# Designing a minibinder for a Bacillota Ser/Thr phosphatase family protein

The target was a Ser/Thr phosphatase family protein from Bacillota, possibly a single domain of it. The site combined histidine- and aromatic-rich loops with a helical surface bearing several charged side chains.

Target sequence: MIYAIADLHLDHTGKKSMEVFGKAWKNYQGKIKDYWENVICDDDLVLIPGDISWAMKLEDALKDLNLIESLPGQKILMKGNHDYWWQSLSKINSCQFKTLRFLQNTAYQFGCVGIAGTRAWSNTDLEHEKITEHEKKIFKRELIRLELSLKELTKLKSSFNIAMLHYPPFNRDGKLNEFAALMKEYNINCCIYGHLHGQGHKYIREGFIDGVEFHCVSGDYLSFRPKLIFKEV

Starting 78-residue minibinder: QYSPAEKAALAAEAERPARAEFGLPDPNDNRIRFATTDRQLQFAVSDVQADFGDDEVNHRVEEYDLGRGFILYAVVVE

All structures and binding effects here were computed, and only experiments could confirm them. Every mutation was made in the binder, and each variant was compared with the running best.

## 1. A50Y/E62V

Ala50, in the binder's second helix, lay against target Arg141, while Glu62, on the second strand, formed a salt bridge with target Lys57. The variant ranked better and became the running best.

Tyr50 hydrogen-bonded to the target's Arg119 and Glu142 and rested against Ile138, Arg141 and Arg145. Val62 had no lasting contact. The tyrosine's reach plausibly helped, though this pair alone could not establish that.

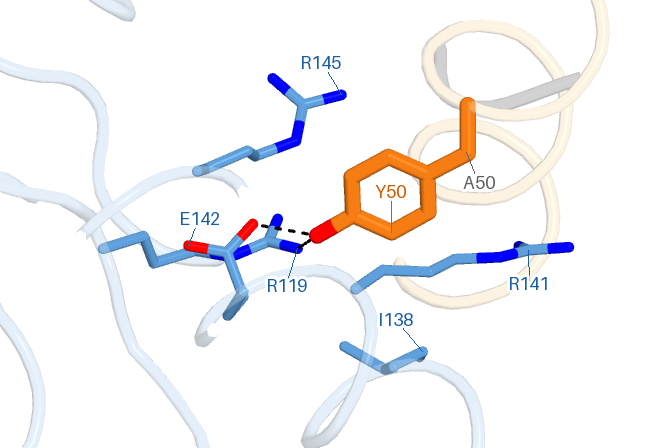
A50Y near target Arg119, Ile138, Arg141, Glu142 and Arg145, with the old side chain gray, the new one orange and target residues blue. Only one of the repeated predictions is pictured each time, with dashes for its possible hydrogen bonds; the discussion ignores those that don't recur across predictions.

## 2. Q42M/V57A

Gln42, in the second helix, hydrogen-bonded to target Asn81 and nestled against Asn81, Tyr84 and Trp121. Loop residue Val57 only grazed target Ser88. Together the mutations gave a large predicted loss.

The variant could not be placed reliably. Losing glutamine's amide was the likelier cause, but neither mutation was tested alone.

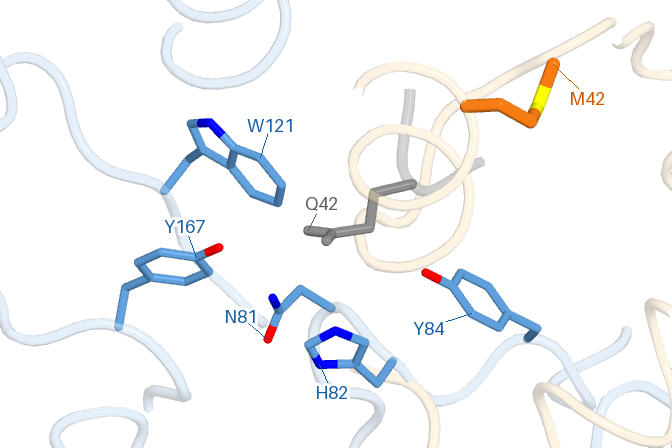
Q42M laid onto the earlier pose, near target Asn81, His82, Tyr84, Trp121 and Tyr167.

## 3. S46D

Ser46, also in the second helix, hydrogen-bonded to target Arg119. Aspartate brought a predicted gain and was carried forward.

Asp46 formed salt bridges with target Arg119, Arg141 and Arg145 and touched Ile138. Complementing this arginine cluster apparently outweighed the nearby negative charge of target Glu142 and the loss of binder Gln42's hydrogen bond to Asn81.

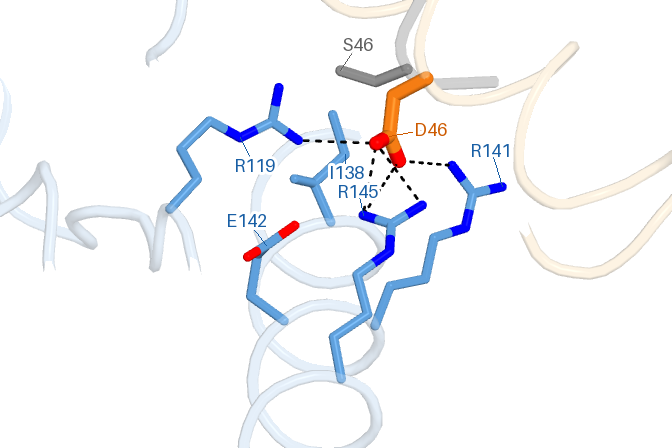
S46D among target Arg119, Ile138, Arg141, Glu142 and Arg145.

## 4. A20R

Ala20, in the first helix, had no regular contact with the target. The variant ranked about the same and was not kept.

Arg20 found no partner either. Binder Gln42 gained a hydrogen bond to target His82, without evident benefit.

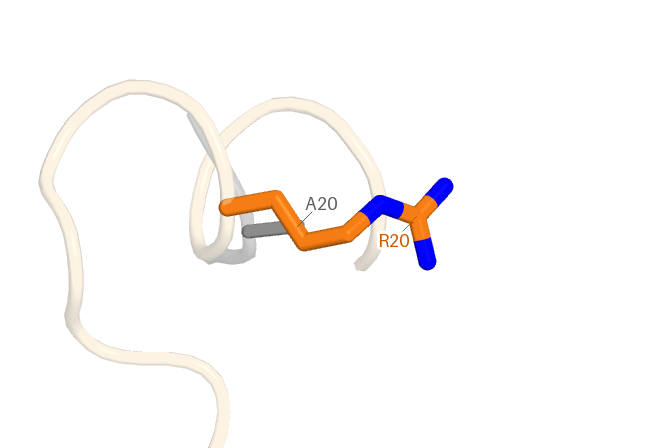
A20R, with no target residue close enough to draw.

## 5. L41Q

Leu41, in the second helix, leaned on target Tyr84. With glutamine there, the design ranked far worse.

Gln41 still touched the ring, but a polar amide was probably a poor substitute for leucine's hydrophobic surface. Binder Gln49 also lost its hydrogen bond to target Trp86's backbone, and binder Asp51 its salt bridge to Arg141.

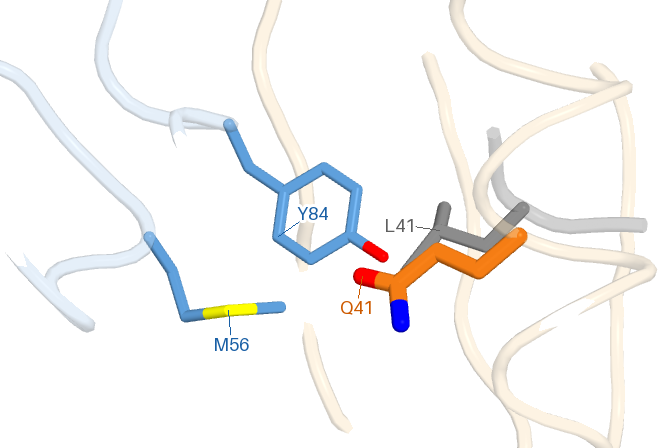
L41Q beside target Met56 and Tyr84.

## 6. V62E

This mutation restored glutamate in place of Val62, which had no lasting target contact. The ranking was essentially unchanged, so valine stayed.

The salt bridge to target Lys57 returned, apparently worth little, as is common for exposed ion pairs. That pointed to A50Y as the source of the first variant's gain.

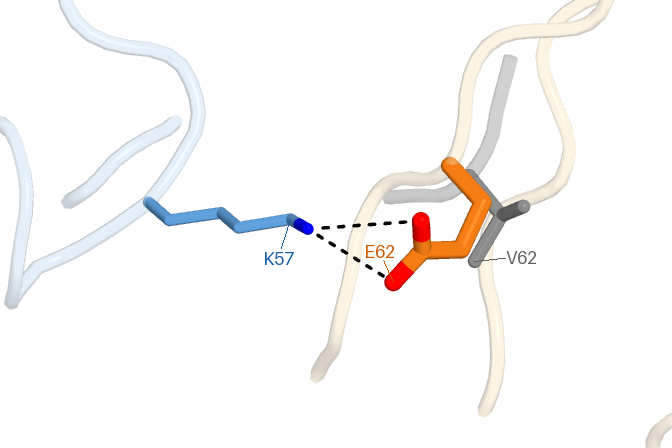
V62E beside target Lys57.

## 7. Q42N/Q49A

Gln42 sat against target Asn81, Tyr84 and Trp121. Further along the helix, Gln49 hydrogen-bonded to target Lys79 and the Trp86 backbone. Shortening both produced a predicted loss.

Asn42 only skimmed Tyr84, and Ala49 had no steady partner. Binder Asp55 and Asn58 also lost contact with target Gln104 and Gln87, respectively. Glutamine's reach probably mattered at one or both positions.

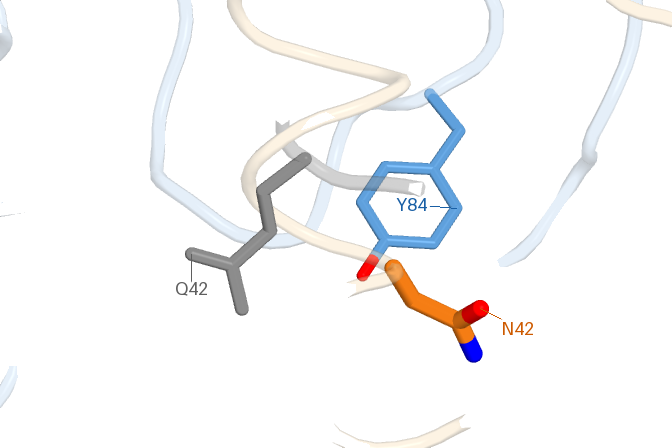
Q42N near target Tyr84, with the old binder laid onto the new pose.

## 8. N58H

Loop residue Asn58 touched target Gln87 and Lys91 and hydrogen-bonded to Ser88's side chain and backbone. Histidine ranked about level and was not adopted.

His58 kept a Ser88 hydrogen bond and the Lys91 contact. Binder Asp54 gained interactions with target Gln104, Asn105 and Arg145, while binder Gln49, Asp51 and Asp55 lost some of theirs. These shifts may have cancelled out.

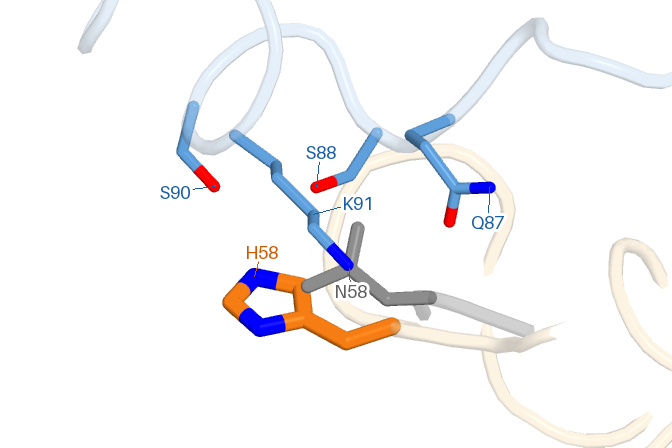
N58H near target Gln87, Ser88, Ser90 and Lys91.

## 9. D38V

Asp38, early in the second helix, hydrogen-bonded to target His82 and Tyr84. A large predicted loss followed the switch to valine.

Val38 merely brushed those residues, and its side chain could not hydrogen-bond, which probably explained the result. Binder Gln42 also lost its close fit against target Asn81 and Trp121, despite gaining a bond to Asn81's backbone.

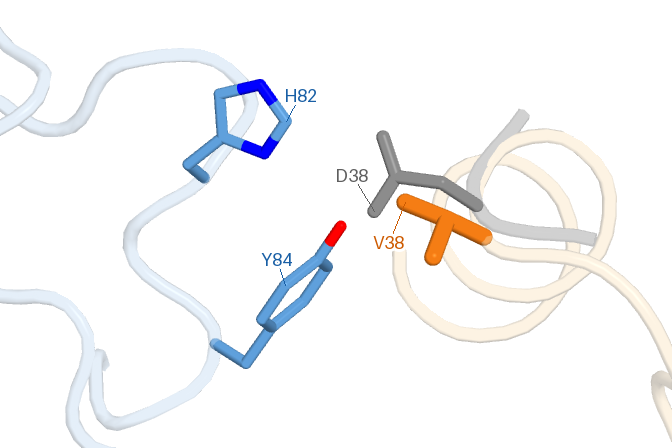
D38V beside target His82 and Tyr84.

## 10. D46L

Asp46 paired with target Arg119, Arg141 and Arg145. The leucine variant ranked far worse.

No dependable binding arrangement emerged. Leucine offered the arginines neither aspartate's charge nor the original serine's hydrogen bonding, so this spot appeared to need a polar partner, preferably acidic.

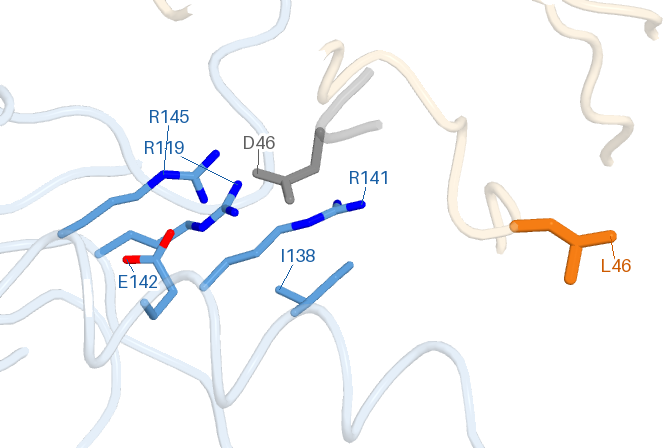
D46L laid onto the earlier pose, among target Arg119, Ile138, Arg141, Glu142 and Arg145.

## 11. D51N/Y73K

Asp51, in the second helix, formed a salt bridge with target Arg141, and Tyr73, on the third strand, rested on target Met56. The predicted loss was large.

The model found no trustworthy pose. Either mutation could have been responsible, although the Asp51 bridge had vanished in variant 8 with no net penalty.

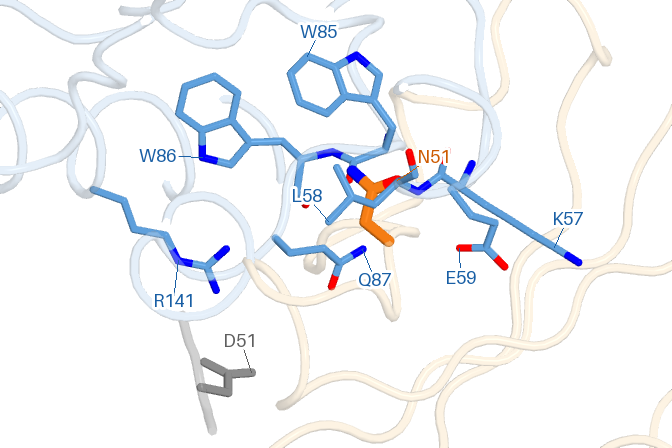
D51N laid onto the earlier pose, with target Lys57, Leu58, Glu59, Trp85, Trp86, Gln87 and Arg141.

## 12. K7R

Lys7, in the first helix, made no consistent target contact. Arginine ranked better, making this the running best.

Arg7 did not engage the target either. Binder Gln42 regained its hydrogen bond to target Asn81, and binder Asp54 bonded to Gln104 and Asn105, while Gln49, Asp51 and Asp55 lost contacts. Similar shifts had been neutral in variant 8, so the contacts did not clearly explain the gain.

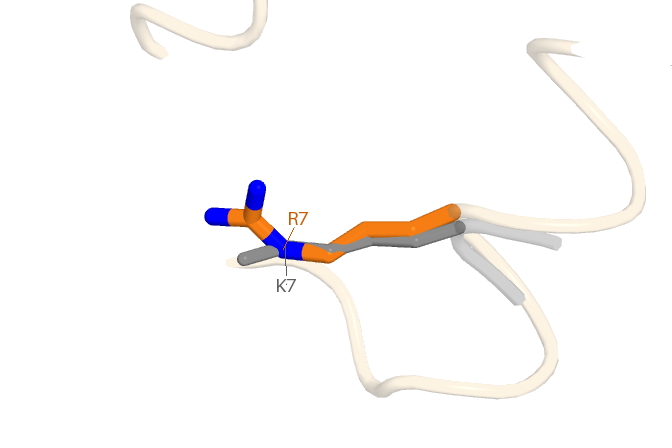
K7R, with no target residue near enough to show.

## 13. F43L

Phe43, in the second helix, lay against target His134, Glu135 and Ile138. Leucine led to a predicted loss.

Leu43 kept those neighbors and added target Trp121, but perhaps fitted the surface less well than a flat ring. Binder Asp54 lost its interactions with target Gln104, Asn105 and Arg145, while Gln49, Asp51 and Asp55 recovered theirs.

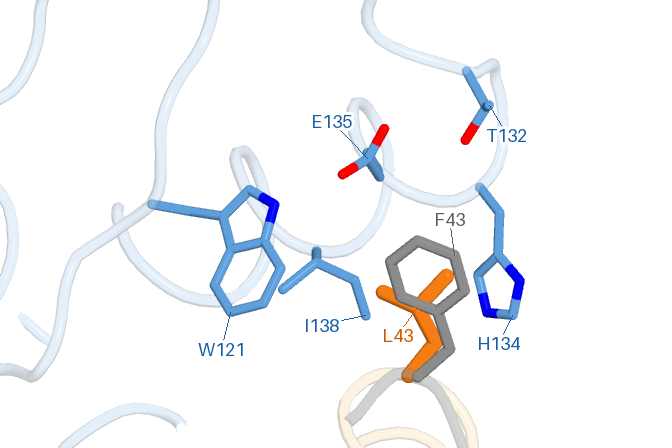
F43L near target Trp121, Thr132, His134, Glu135 and Ile138.

## 14. Y73Q

Tyr73 contacted target Met56. Changed to glutamine, it left the design ranking far worse.

The binder's placement became uncertain. The ring may have covered the methionine, supported the binder's fold, or both. Losing it could therefore have been enough to explain variant 11.

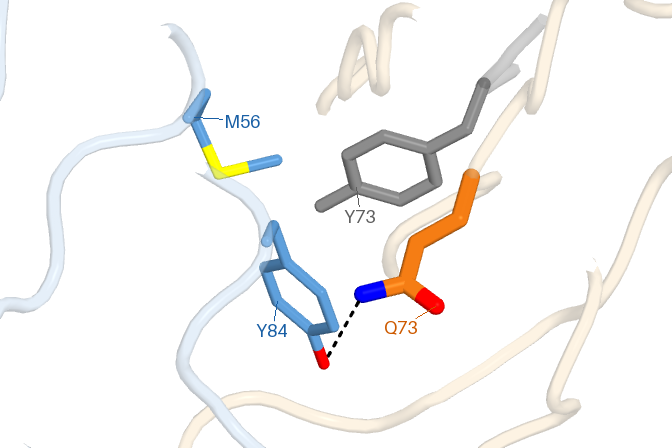
Y73Q laid onto the earlier pose, near target Met56 and Tyr84.

## 15. D38Q

Asp38 hydrogen-bonded to target His82 and Tyr84, reaching Tyr84 through its backbone too. Glutamine caused a large predicted loss.

Gln38 bonded only to Tyr84. Binder Val45 lost contact with that ring, and binder Gln42's hydrogen bond moved to target Asn81's backbone. Taken with D38V, this suggested that aspartate's charge or short reach mattered beyond polarity alone.

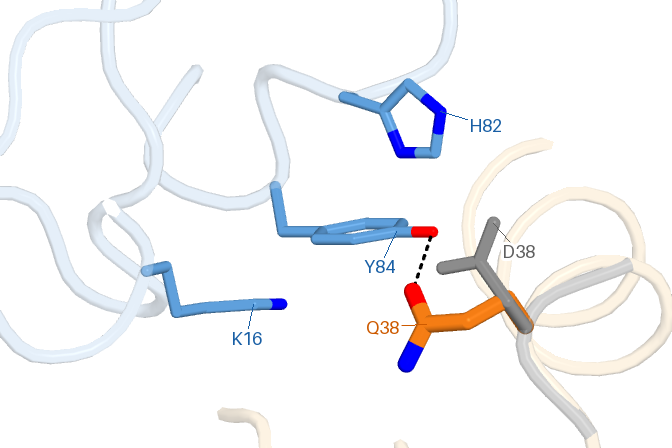
D38Q near target Lys16, His82 and Tyr84.

## What the predictions favored

The overall best was variant 12, carrying K7R/S46D/A50Y/E62V. It ranked far better than the start, with a confidently predicted interface.

Final sequence: QYSPAERAALAAEAERPARAEFGLPDPNDNRIRFATTDRQLQFAVDDVQYDFGDDEVNHRVVEYDLGRGFILYAVVVE

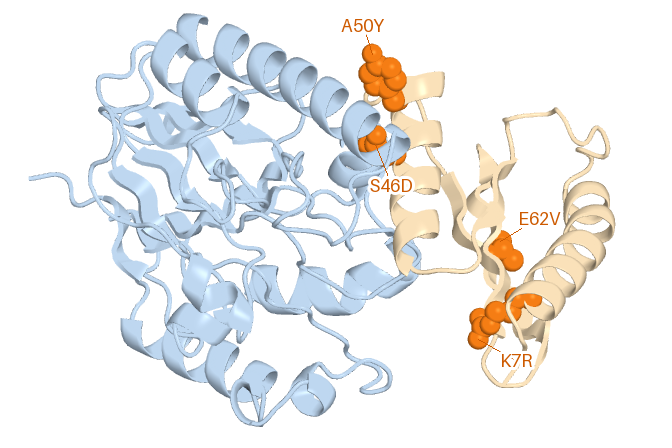
The final complex, with the target pale blue, the binder pale orange and side chains differing from the start as orange spheres.

The binder's second helix carried most of the interface. The predictions favored aspartate at 46 for the target's Arg119, Arg141 and Arg145, and probably tyrosine at 50 against Arg141. They also favored aspartate at 38 for target His82 and Tyr84, leucine at 41 against Tyr84, and phenylalanine at 43 against His134, Glu135 and Ile138. Outside that helix, they favored tyrosine at 73 beside target Met56.

Glutamines at binder positions 42 and 49 looked worth keeping, though they were changed only in paired mutations. Positions 20, 58 and 62 tolerated the substitutions tried, and the advantage of Arg7 remained unexplained. The changes to avoid, by these predictions, were hydrophobic replacements at 38 or 46, a longer neutral amide at 38, glutamine at 41 or 73, and loss of the ring at 43.